The target is the bacterial ribonuclease VapC: MKILDSDHCIAILRGRLDLQMQVGATEDLAVTSVSVAELMHGANRSQRPADNLARLDVLLAALVILPFDEATARRFGVLKAALEKSGSPLHDMDLQIASIALENNAPLVTHNRRHFSRIENLTREDWLAE

Our starting antibody Fv, with VH and VL each numbered sequentially: VH: EVQLVESGGGLVQPGGSLRLSCAASGFDFSLYNMNWVRQAPGKGLEWVSWINDFGDKTYYADSVKGRFTISRDNAKNSLSLQMNSLRDEDTAVYYCARQTGPIGNYGMDVWGQGTTVTVSS VL: DIQMTQSPSSVSASVGDRVTITCRASQGIGDWLAWYQQKPGKAPKFLIYAASRLQSGVPSRFSGSGSGTDFTLTISSLQPEDFATYYCLQLYKKPWTFGGGTKVEIK

In silico complex, binder last:
């Protein structure tokens, strides 16, 4: 299982990502509920919200949606405190996404390498690098 | 019911042109990438062309590149194939086919019944 | 381009027989392979995706296997409605390419 960040979800919705070169056909793809919230916010603010929501609904139906639950919340608290002690704070949404990925032992697929490089033991992939 | 219906086939002389159409119904056409596939008499299947859901990316088989143009009109739920400089080897049944959903191309899950193009003197 | 070599080109079989059809890719395609069934005068029917997963409504006597370059479609007990031509399709890299087909005929 691999977890798509919102940037990769957007790339899929725009037809800009070729999955065949990145992942096997039987690989389960997932998205966090935190990224769903971000995608929903973007679609509702857009010039054509009904059209963008319809496209998003089709994408989400094909993904496993991973929750931010008690286990991930406990991991979030540990990560946030550790990053504050090291002087490397991150925004709460990125920490929530990372906590879900760590708790599921799954790679996070993101183009935002700067934000997630601070988190040890987080496996990262970037399918938008060129 | 999900349907694709091709039209515009016929008899044409070598060097001529035809425009094929495919009418989609029973699903949201604007969310799906689309294909043309052809089959010459007594021969196997040959992929011809692909277009993404927005219509801004296209791909062609080498055998048709520069002569055929795939296009779509999402407001009219229609797919088109403009075929120019037709040759004898373009004689085939032409199918329009829907790509499976937006994640990964697992195949073409919905097919029309085809329209016949015959190129002969 | 990725070439798909399908064998045999035809097979004669009886109802109840086990039929095996192979497809070989000229380079690795992972599991990005589909199988289609086509009866004369009809459009192809989608049977198997991701090399091994049955499309909805496809009988369980059909199975697919393989990864990389070598793929197999198996019909465990041939039925009268299974006499058709079968095609593999690679979906790893455009241009998409079909195998040459395997015609399954009544013996």
């Amino acid at each position: 299982m691999k977890i798509l960040d919102s940037d990769h979800c957007i790339a899929i919705l725009r037809g800009r990502l070729d999955l065949q070169m990145q992942v096997g056909a039987t690989e389960d793809l997932a998205v966090t509920s935190v990224s769903v919230a971000e995608l929903m916010h973007g679609a509702n603010r857009s010039q054509r919200p009904a059209d963008n929501l319809a496209r998003l609904d089709v994408l989400l139906a094909a993904l496993v949606i991973l929750p931010f639950d008690e286990a991930t919340a406990r991991r979030f608290g540990v990560l946030k405190a550790a990053l504050e002690k090291s002087g490397s704070p991150l925004h709460d949404m990125d920490l929530q996404i990372a906590s879900i990925a760590l708790e599921n032992n799954a790679p996070l697929v993101t183009h935002n390498r700067r934000h997630f490089s601070r988190i040890e033991n987080l496996t990262r992939e970037d399918w938008l690098a060129e | 019911e999900v349907q694709l219906v091709e039209s515009g086939g016929g008899l044409v002389q070598p060097g001529g042109s035809l425009r094929l159409s495919c009418a989609a119904s029973g699903f949201d056409f604007s969310l799906y990438n689309m294909n043309w596939v052809r089959q010459a008499p007594g021969k196997g299947l040959e992929w011809v062309s692909w277009i993404n859901d927005f219509g801004d990316k296209t791909y062609y088989a080498d055998s048709v590149k520069g002569r055929f143009t795939i296009s779509r009109d999402n407001a009219k739920n229609s797919l088109s194939l403009q075929m120019n400089s037709l040759r004898d080897e373009d004689t085939a049944v032409y199918y329009c086919a829907r790509q499976t959903g937006p994640i990964g191309n697992y195949g073409m899950d919905v097919w029309g019944q085809g329209t016949t193009v015959t190129v002969s003197s | 381009d990725i070439q798909m070599t399908q064998s045999p080109s035809s097979v004669s079989a009886s109802v109840g027989d086990r039929v095996t059809i192979t497809c070989r890719a000229s380079q690795g395609i992972g599991d990005w392979l589909a199988w289609y069934q086509q009866k004369p005068g009809k459009a192809p029917k989608f049977l198997i995706y991701a090399a091994s997963r049955l499309q909805s409504g496809v009988p369980s006597r059909f199975s697919g296997s393989g990864s990389g370059t070598d793929f197999t479609l198996t019909i465990s007990s041939l039925q009268p409605e299974d006499f058709a031509t079968y095609y593999c399709l690679q979906l790893y890299k455009k241009p998409w390419t079909f195998g040459g087909g395997t015609k399954v005929e009544i013996k």

Every structure and every effect on binding here comes from computation, not from experiment.

## VL position 30

We begin in CDR-L1, with G to K at VL position 30. The glycine has no steady contact with the target. The predicted verdict: stabilizing for binding, so we keep it. The lysine brushes the target from Q20 through G24, and probably helps by reaching a surface that glycine cannot.

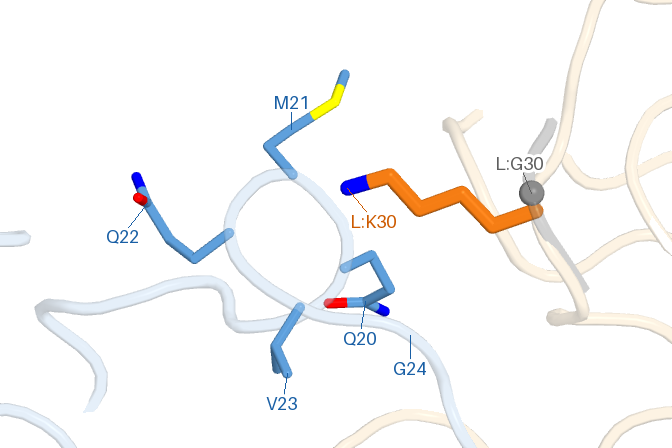
G to K at VL position 30 beside target Q20 through G24, with the old side chain gray, the new one orange and the target blue. Dashes in these pictures mark polar contacts in a single prediction; the text goes by what most predictions agree on, which may be fewer bonds.

## VH position 31

Next comes L to E at VH position 31, in CDR-H1, where the leucine rests against target A54 and R55. Relative to the best design so far, this mutant is predicted to be a far poorer binder, and leucine stays. No reliable pose emerges, so we can only infer that this spot takes a charge badly, despite the nearby arginine.

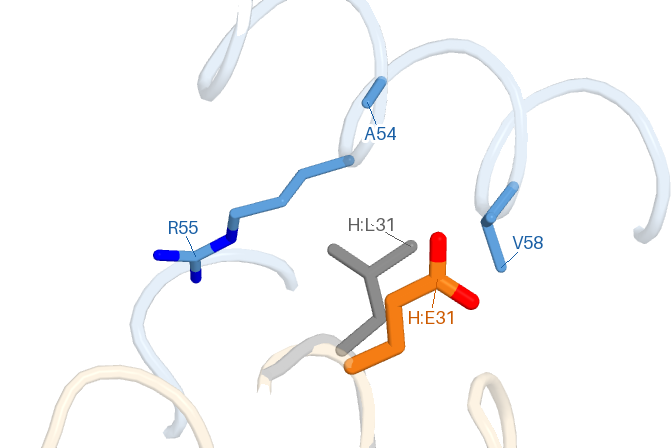
L to E at VH position 31, with target A54, R55 and V58.

## VL position 94

In CDR-L3, K to R at VL position 94 replaces a lysine with no lasting target contact. The mutation leaves predicted affinity about the same and is set aside. The arginine forms a salt bridge with target D18, and VH L31 gains contact with target V58. However, VH F54 and N105 lose contacts, which may cancel the gains.

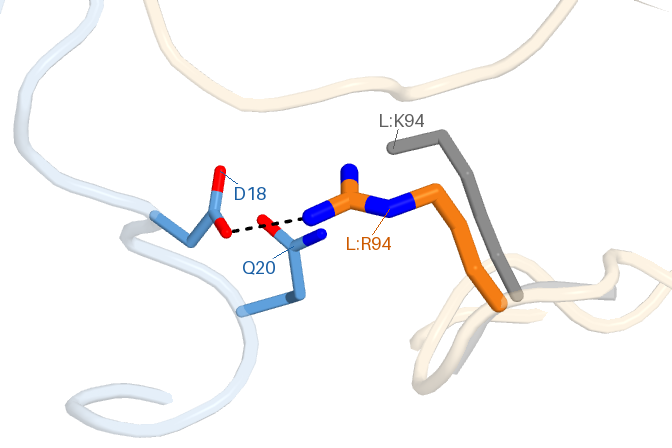
K to R at VL position 94, with target D18 and Q20.

## VH position 105

Now take N to S at VH position 105, in CDR-H3, where the asparagine lies against target Q20. The computed verdict is neutral for binding, so asparagine stays. Serine hydrogen-bonds to that same glutamine, apparently an even trade for the packing.

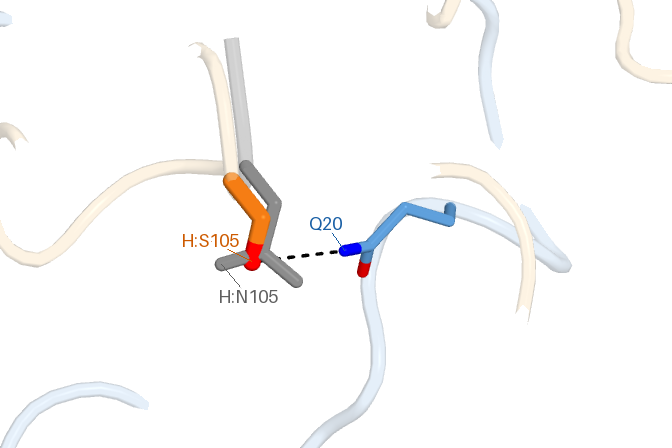
N to S at VH position 105, with target Q20.

## VH position 105 again

What about N to T at VH position 105, replacing that same neighbour of target Q20? Compared with the best design so far, we get an equivalent predicted binder, and leave it behind. Threonine also hydrogen-bonds to the glutamine, while VH I103 picks up target I12. Small polar side chains seem interchangeable here.

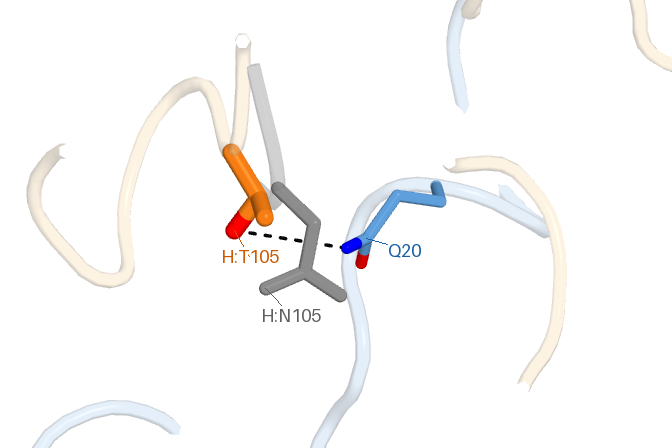
N to T at VH position 105, with target Q20.

## VH position 104 and VL position 94

This mutant pairs G to R at VH position 104, in CDR-H3, with K to R at VL position 94. The glycine only grazes target L19, and the lysine has no steady partner. Together, the mutations greatly increase predicted affinity, and both go forward.

VH R104 lies against target L19 and L29 and hydrogen-bonds to the backbone of target G24 and E27. VL R94 again pairs with target D18. Since that mutation was neutral alone, VH R104 probably supplies most of the gain. Arginine suits such a site: its hydrocarbon stem can cover leucines while its tip donates hydrogen bonds to backbone carbonyls.

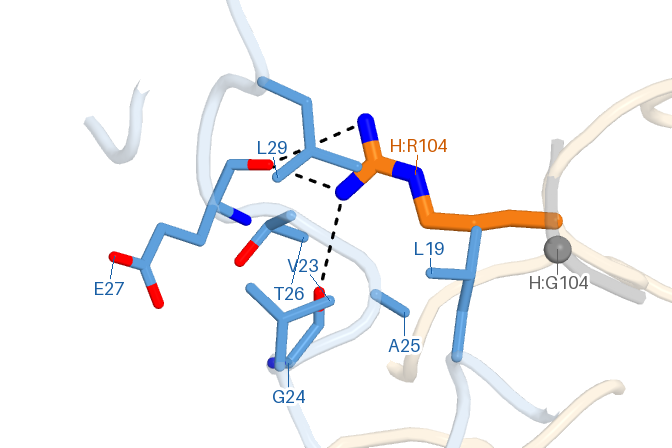
G to R at VH position 104, with target L19, G24, E27 and L29.

## VH position 57

In CDR-H2, K to L at VH position 57 replaces a lysine that just skims target G15. The predicted verdict: neutral for binding, and we retain lysine. Leucine settles against that glycine, VH F54 regains target R14, and VH D56 forms a salt bridge with target R16. These added contacts seem to bring little net benefit.

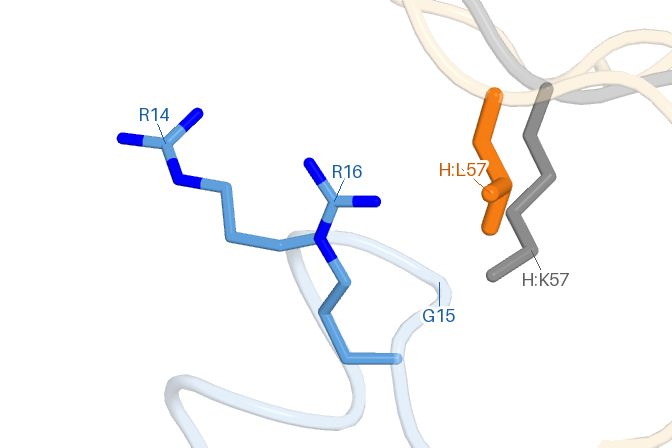
K to L at VH position 57, with target R14, G15 and R16.

## VL position 91

Back in CDR-L3, we have L to K at VL position 91, where the leucine lightly touches target Q20. Against the best design so far, this makes a much poorer binder in the prediction, so leucine stays. Lysine touches the glutamine just as lightly, and VH R104 loses its packing with target L19. The contacts hardly explain so large a drop; perhaps a charge here disturbs how the loops fit together.

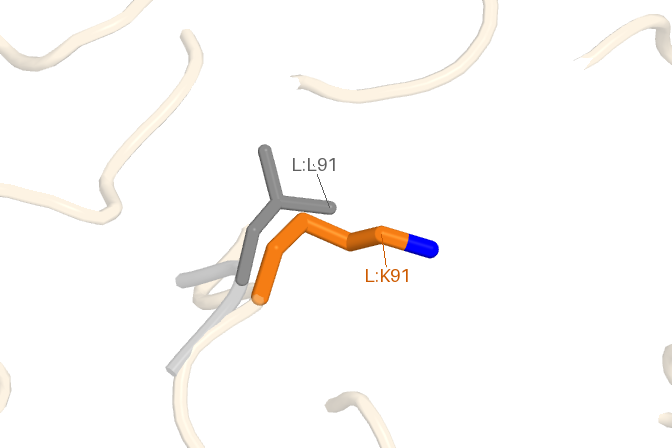
L to K at VL position 91, with no target residue close enough to draw.

## VH position 103 and VL position 94

Here I to L at VH position 103 comes with R to Y at VL position 94. The CDR-H3 isoleucine nestles among target I12, L19, L59 and A62, and the arginine pairs with target D18. The combination decreases predicted affinity and is dropped.

Leucine keeps those hydrophobic partners and adds target L29, while tyrosine gives up the salt bridge. Either altered packing or lost charge could be responsible; this mutant cannot separate them.

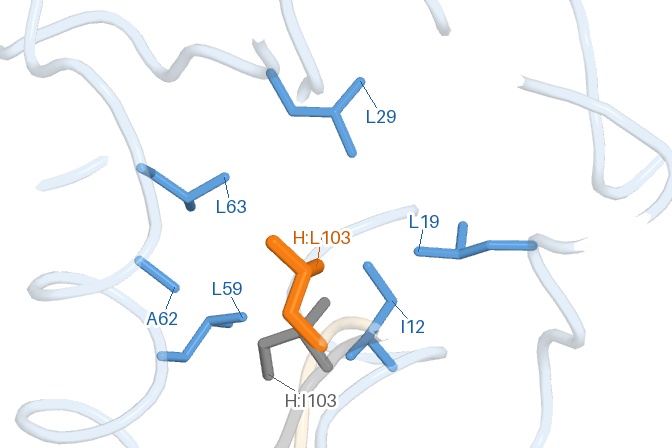
I to L at VH position 103, with target I12, L19, L29, L59 and A62.

## Back to VH position 105

Next is N to G at VH position 105, whose asparagine now has no steady target contact. The computed verdict is destabilizing for binding, so we keep asparagine. Glycine makes only glancing contact with target Q20. Since serine and threonine were tolerated earlier, removing the side chain altogether may leave the loop too flexible.

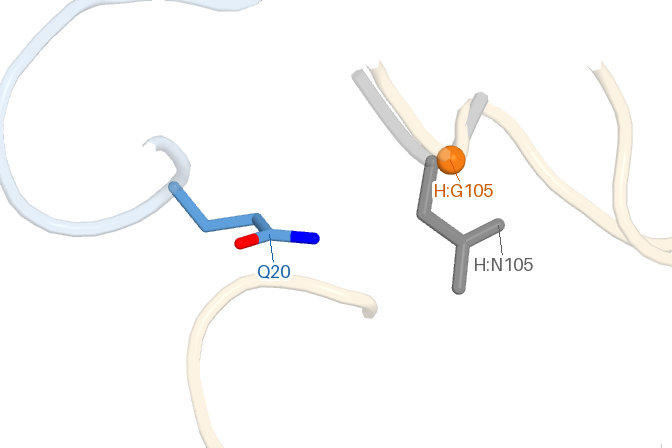
N to G at VH position 105, with target Q20.

## VH positions 57 and 103

Now K to L at VH position 57 joins I to V at VH position 103. The lysine skims target G15, and the isoleucine contacts target I12, L19, L59 and A62. Relative to the best design so far, the mutant is a roughly equivalent predicted binder, and neither mutation is kept.

Leucine rests on target G15, valine reaches only target L59 and A62, and VH R104 loses its hold on target L19 and G24. With the leucine neutral alone, valine appears tolerated, possibly because it branches as isoleucine does.

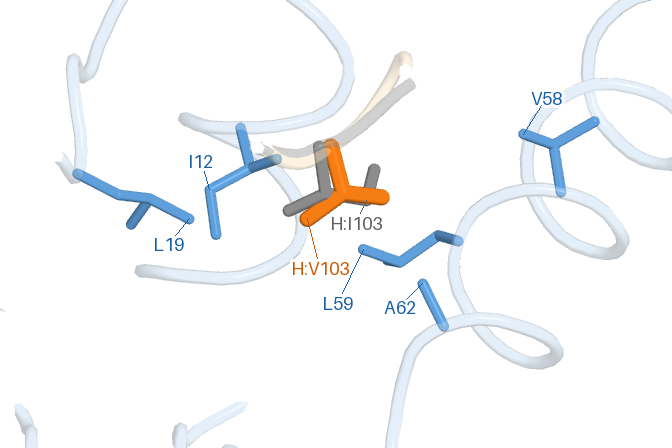
I to V at VH position 103, with target I12, L19, L59 and A62.

## VH positions 53 and 57

Both of these mutations sit in CDR-H2: D to L at VH position 53 and K to R at VH position 57. The aspartate makes a salt bridge with target R55, and the lysine grazes target G15. The pair scarcely alters predicted affinity and is not carried forward.

Leucine now leans on target R55. Arginine contacts target G15 and R16, putting like charges close together. VH N52 and F54 gain contacts while VH R104 and VL D31 lose some, so gains and losses may balance.

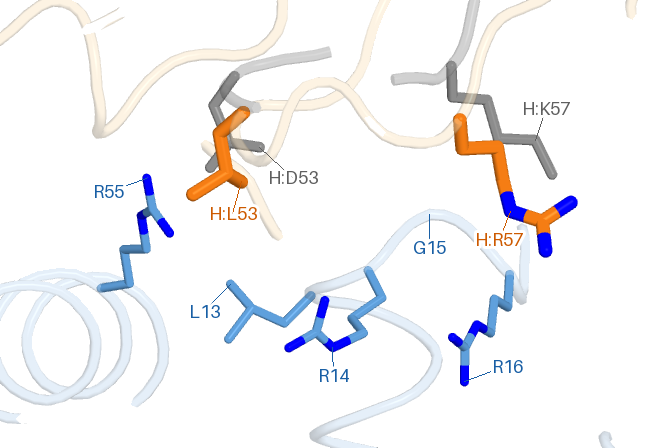
D to L at VH position 53 and K to R at VH position 57, with target G15, R16 and R55.

## VL positions 31 and 92

Consider D to V at VL position 31 with Y to W at VL position 92. The CDR-L1 aspartate sits against target G24 and A25, hydrogen-bonding to the backbone of target A25 and T26 and to the threonine's side chain. The CDR-L3 tyrosine covers target Q20 and M21.

The predicted verdict: strongly destabilizing for binding, and both are discarded. There is no trustworthy pose to inspect. Valine cannot make the aspartate's hydrogen bonds, but this pair alone cannot tell us which mutation matters.

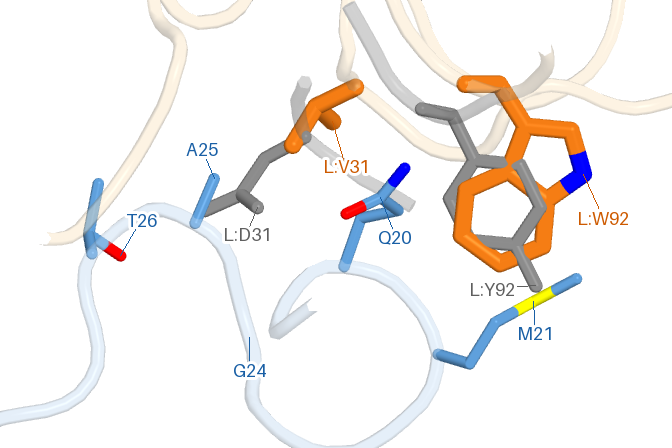
D to V at VL position 31 and Y to W at VL position 92, with target Q20, M21 and G24 through T26.

## VL position 32

Next door is W to L at VL position 32. The tryptophan lies across target Q20, G24 and A25 and hydrogen-bonds to the backbone of target Q20 and V23. Compared with the best design so far, this mutant is expected to bind far more weakly, so tryptophan stays. Leucine still touches target Q20 and A25 but makes neither hydrogen bond, and other contacts slip too. The site probably needs the indole's broad face and its NH donor.

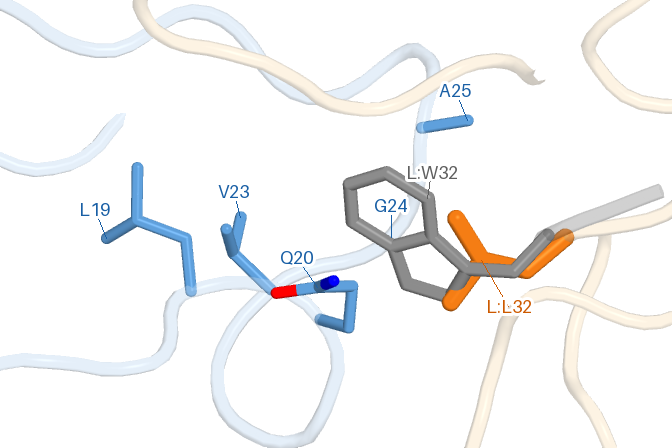
W to L at VL position 32, with target Q20, V23, G24 and A25.

## VL position 92

Now we see Y to W at VL position 92 alone, replacing the tyrosine over target Q20 and M21. The mutation decreases predicted affinity, and tyrosine remains. Tryptophan touches the same residues, so the contacts offer no explanation, though its bulk may fit less well. The drop is smaller than for the earlier pair, suggesting that losing VL D31 added its own harm.

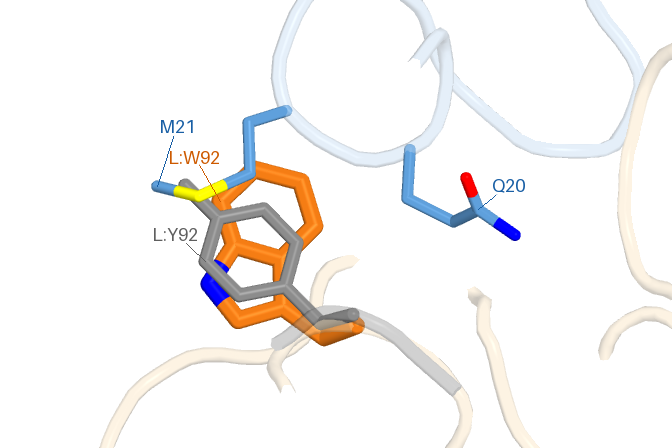
Y to W at VL position 92, with target Q20 and M21.

## VH position 53

With D to N at VH position 53, we replace the aspartate that pairs with target R55. Relative to the best design so far, this makes a better predicted binder, and we keep it.

Asparagine merely brushes target V58, while VH D56 takes over the salt bridge. VH N105 gains a backbone hydrogen bond to target Q20, and VL K30 settles against target V23, though VH S30, L31 and P102 lose contacts. The benefit probably comes from this rearrangement, perhaps helped by removing one of two nearby negative charges.

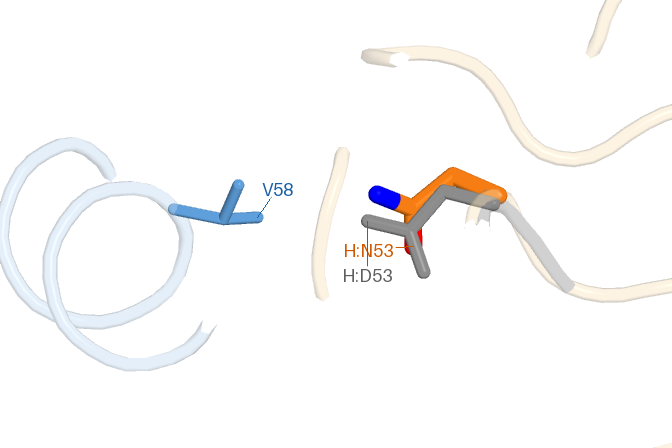
D to N at VH position 53, with target V58 and the old binder laid onto the new pose.

## What this target wants

The best design overall carries G to K at VL position 30, K to R at VL position 94, D to N at VH position 53 and G to R at VH position 104. It is predicted to bind far better than the start, with a confidently modelled interface.

Its sequence is: VH: EVQLVESGGGLVQPGGSLRLSCAASGFDFSLYNMNWVRQAPGKGLEWVSWINNFGDKTYYADSVKGRFTISRDNAKNSLSLQMNSLRDEDTAVYYCARQTGPIRNYGMDVWGQGTTVTVSS VL: DIQMTQSPSSVSASVGDRVTITCRASQGIKDWLAWYQQKPGKAPKFLIYAASRLQSGVPSRFSGSGSGTDFTLTISSLQPEDFATYYCLQLYKRPWTFGGGTKVEIK

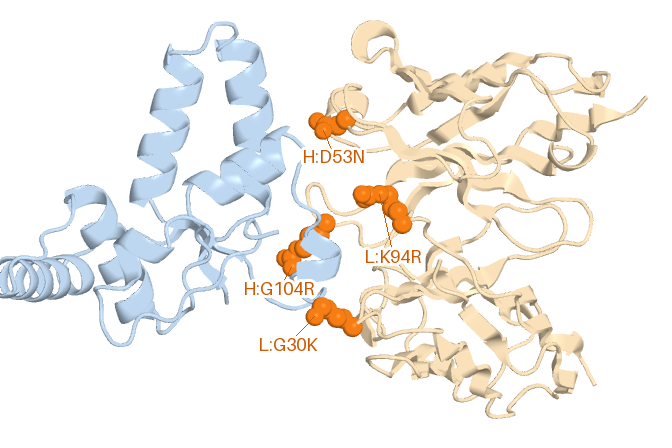
The whole final complex, with the target pale blue, the binder pale orange and side chains that differ from the start as orange spheres.

The predictions favor a binder that grips the target from L19 to L29, combining packing with hydrogen bonds to exposed backbone. That means arginine at VH 104, tryptophan at VL 32 and probably aspartate at VL 31, supported by lysine at VL 30 and tyrosine at VL 92. Target L59 and A62 suit isoleucine or valine at VH 103.

They also favor a small polar residue at VH 105 and asparagine at VH 53, with VH D56 meeting target R55. VH 57 is permissive, and the salt bridge from VL 94 adds little alone. They argue against glutamate at VH 31, lysine at VL 91, glycine at VH 105, a larger ring at VL 92, and giving up the indole at VL 32.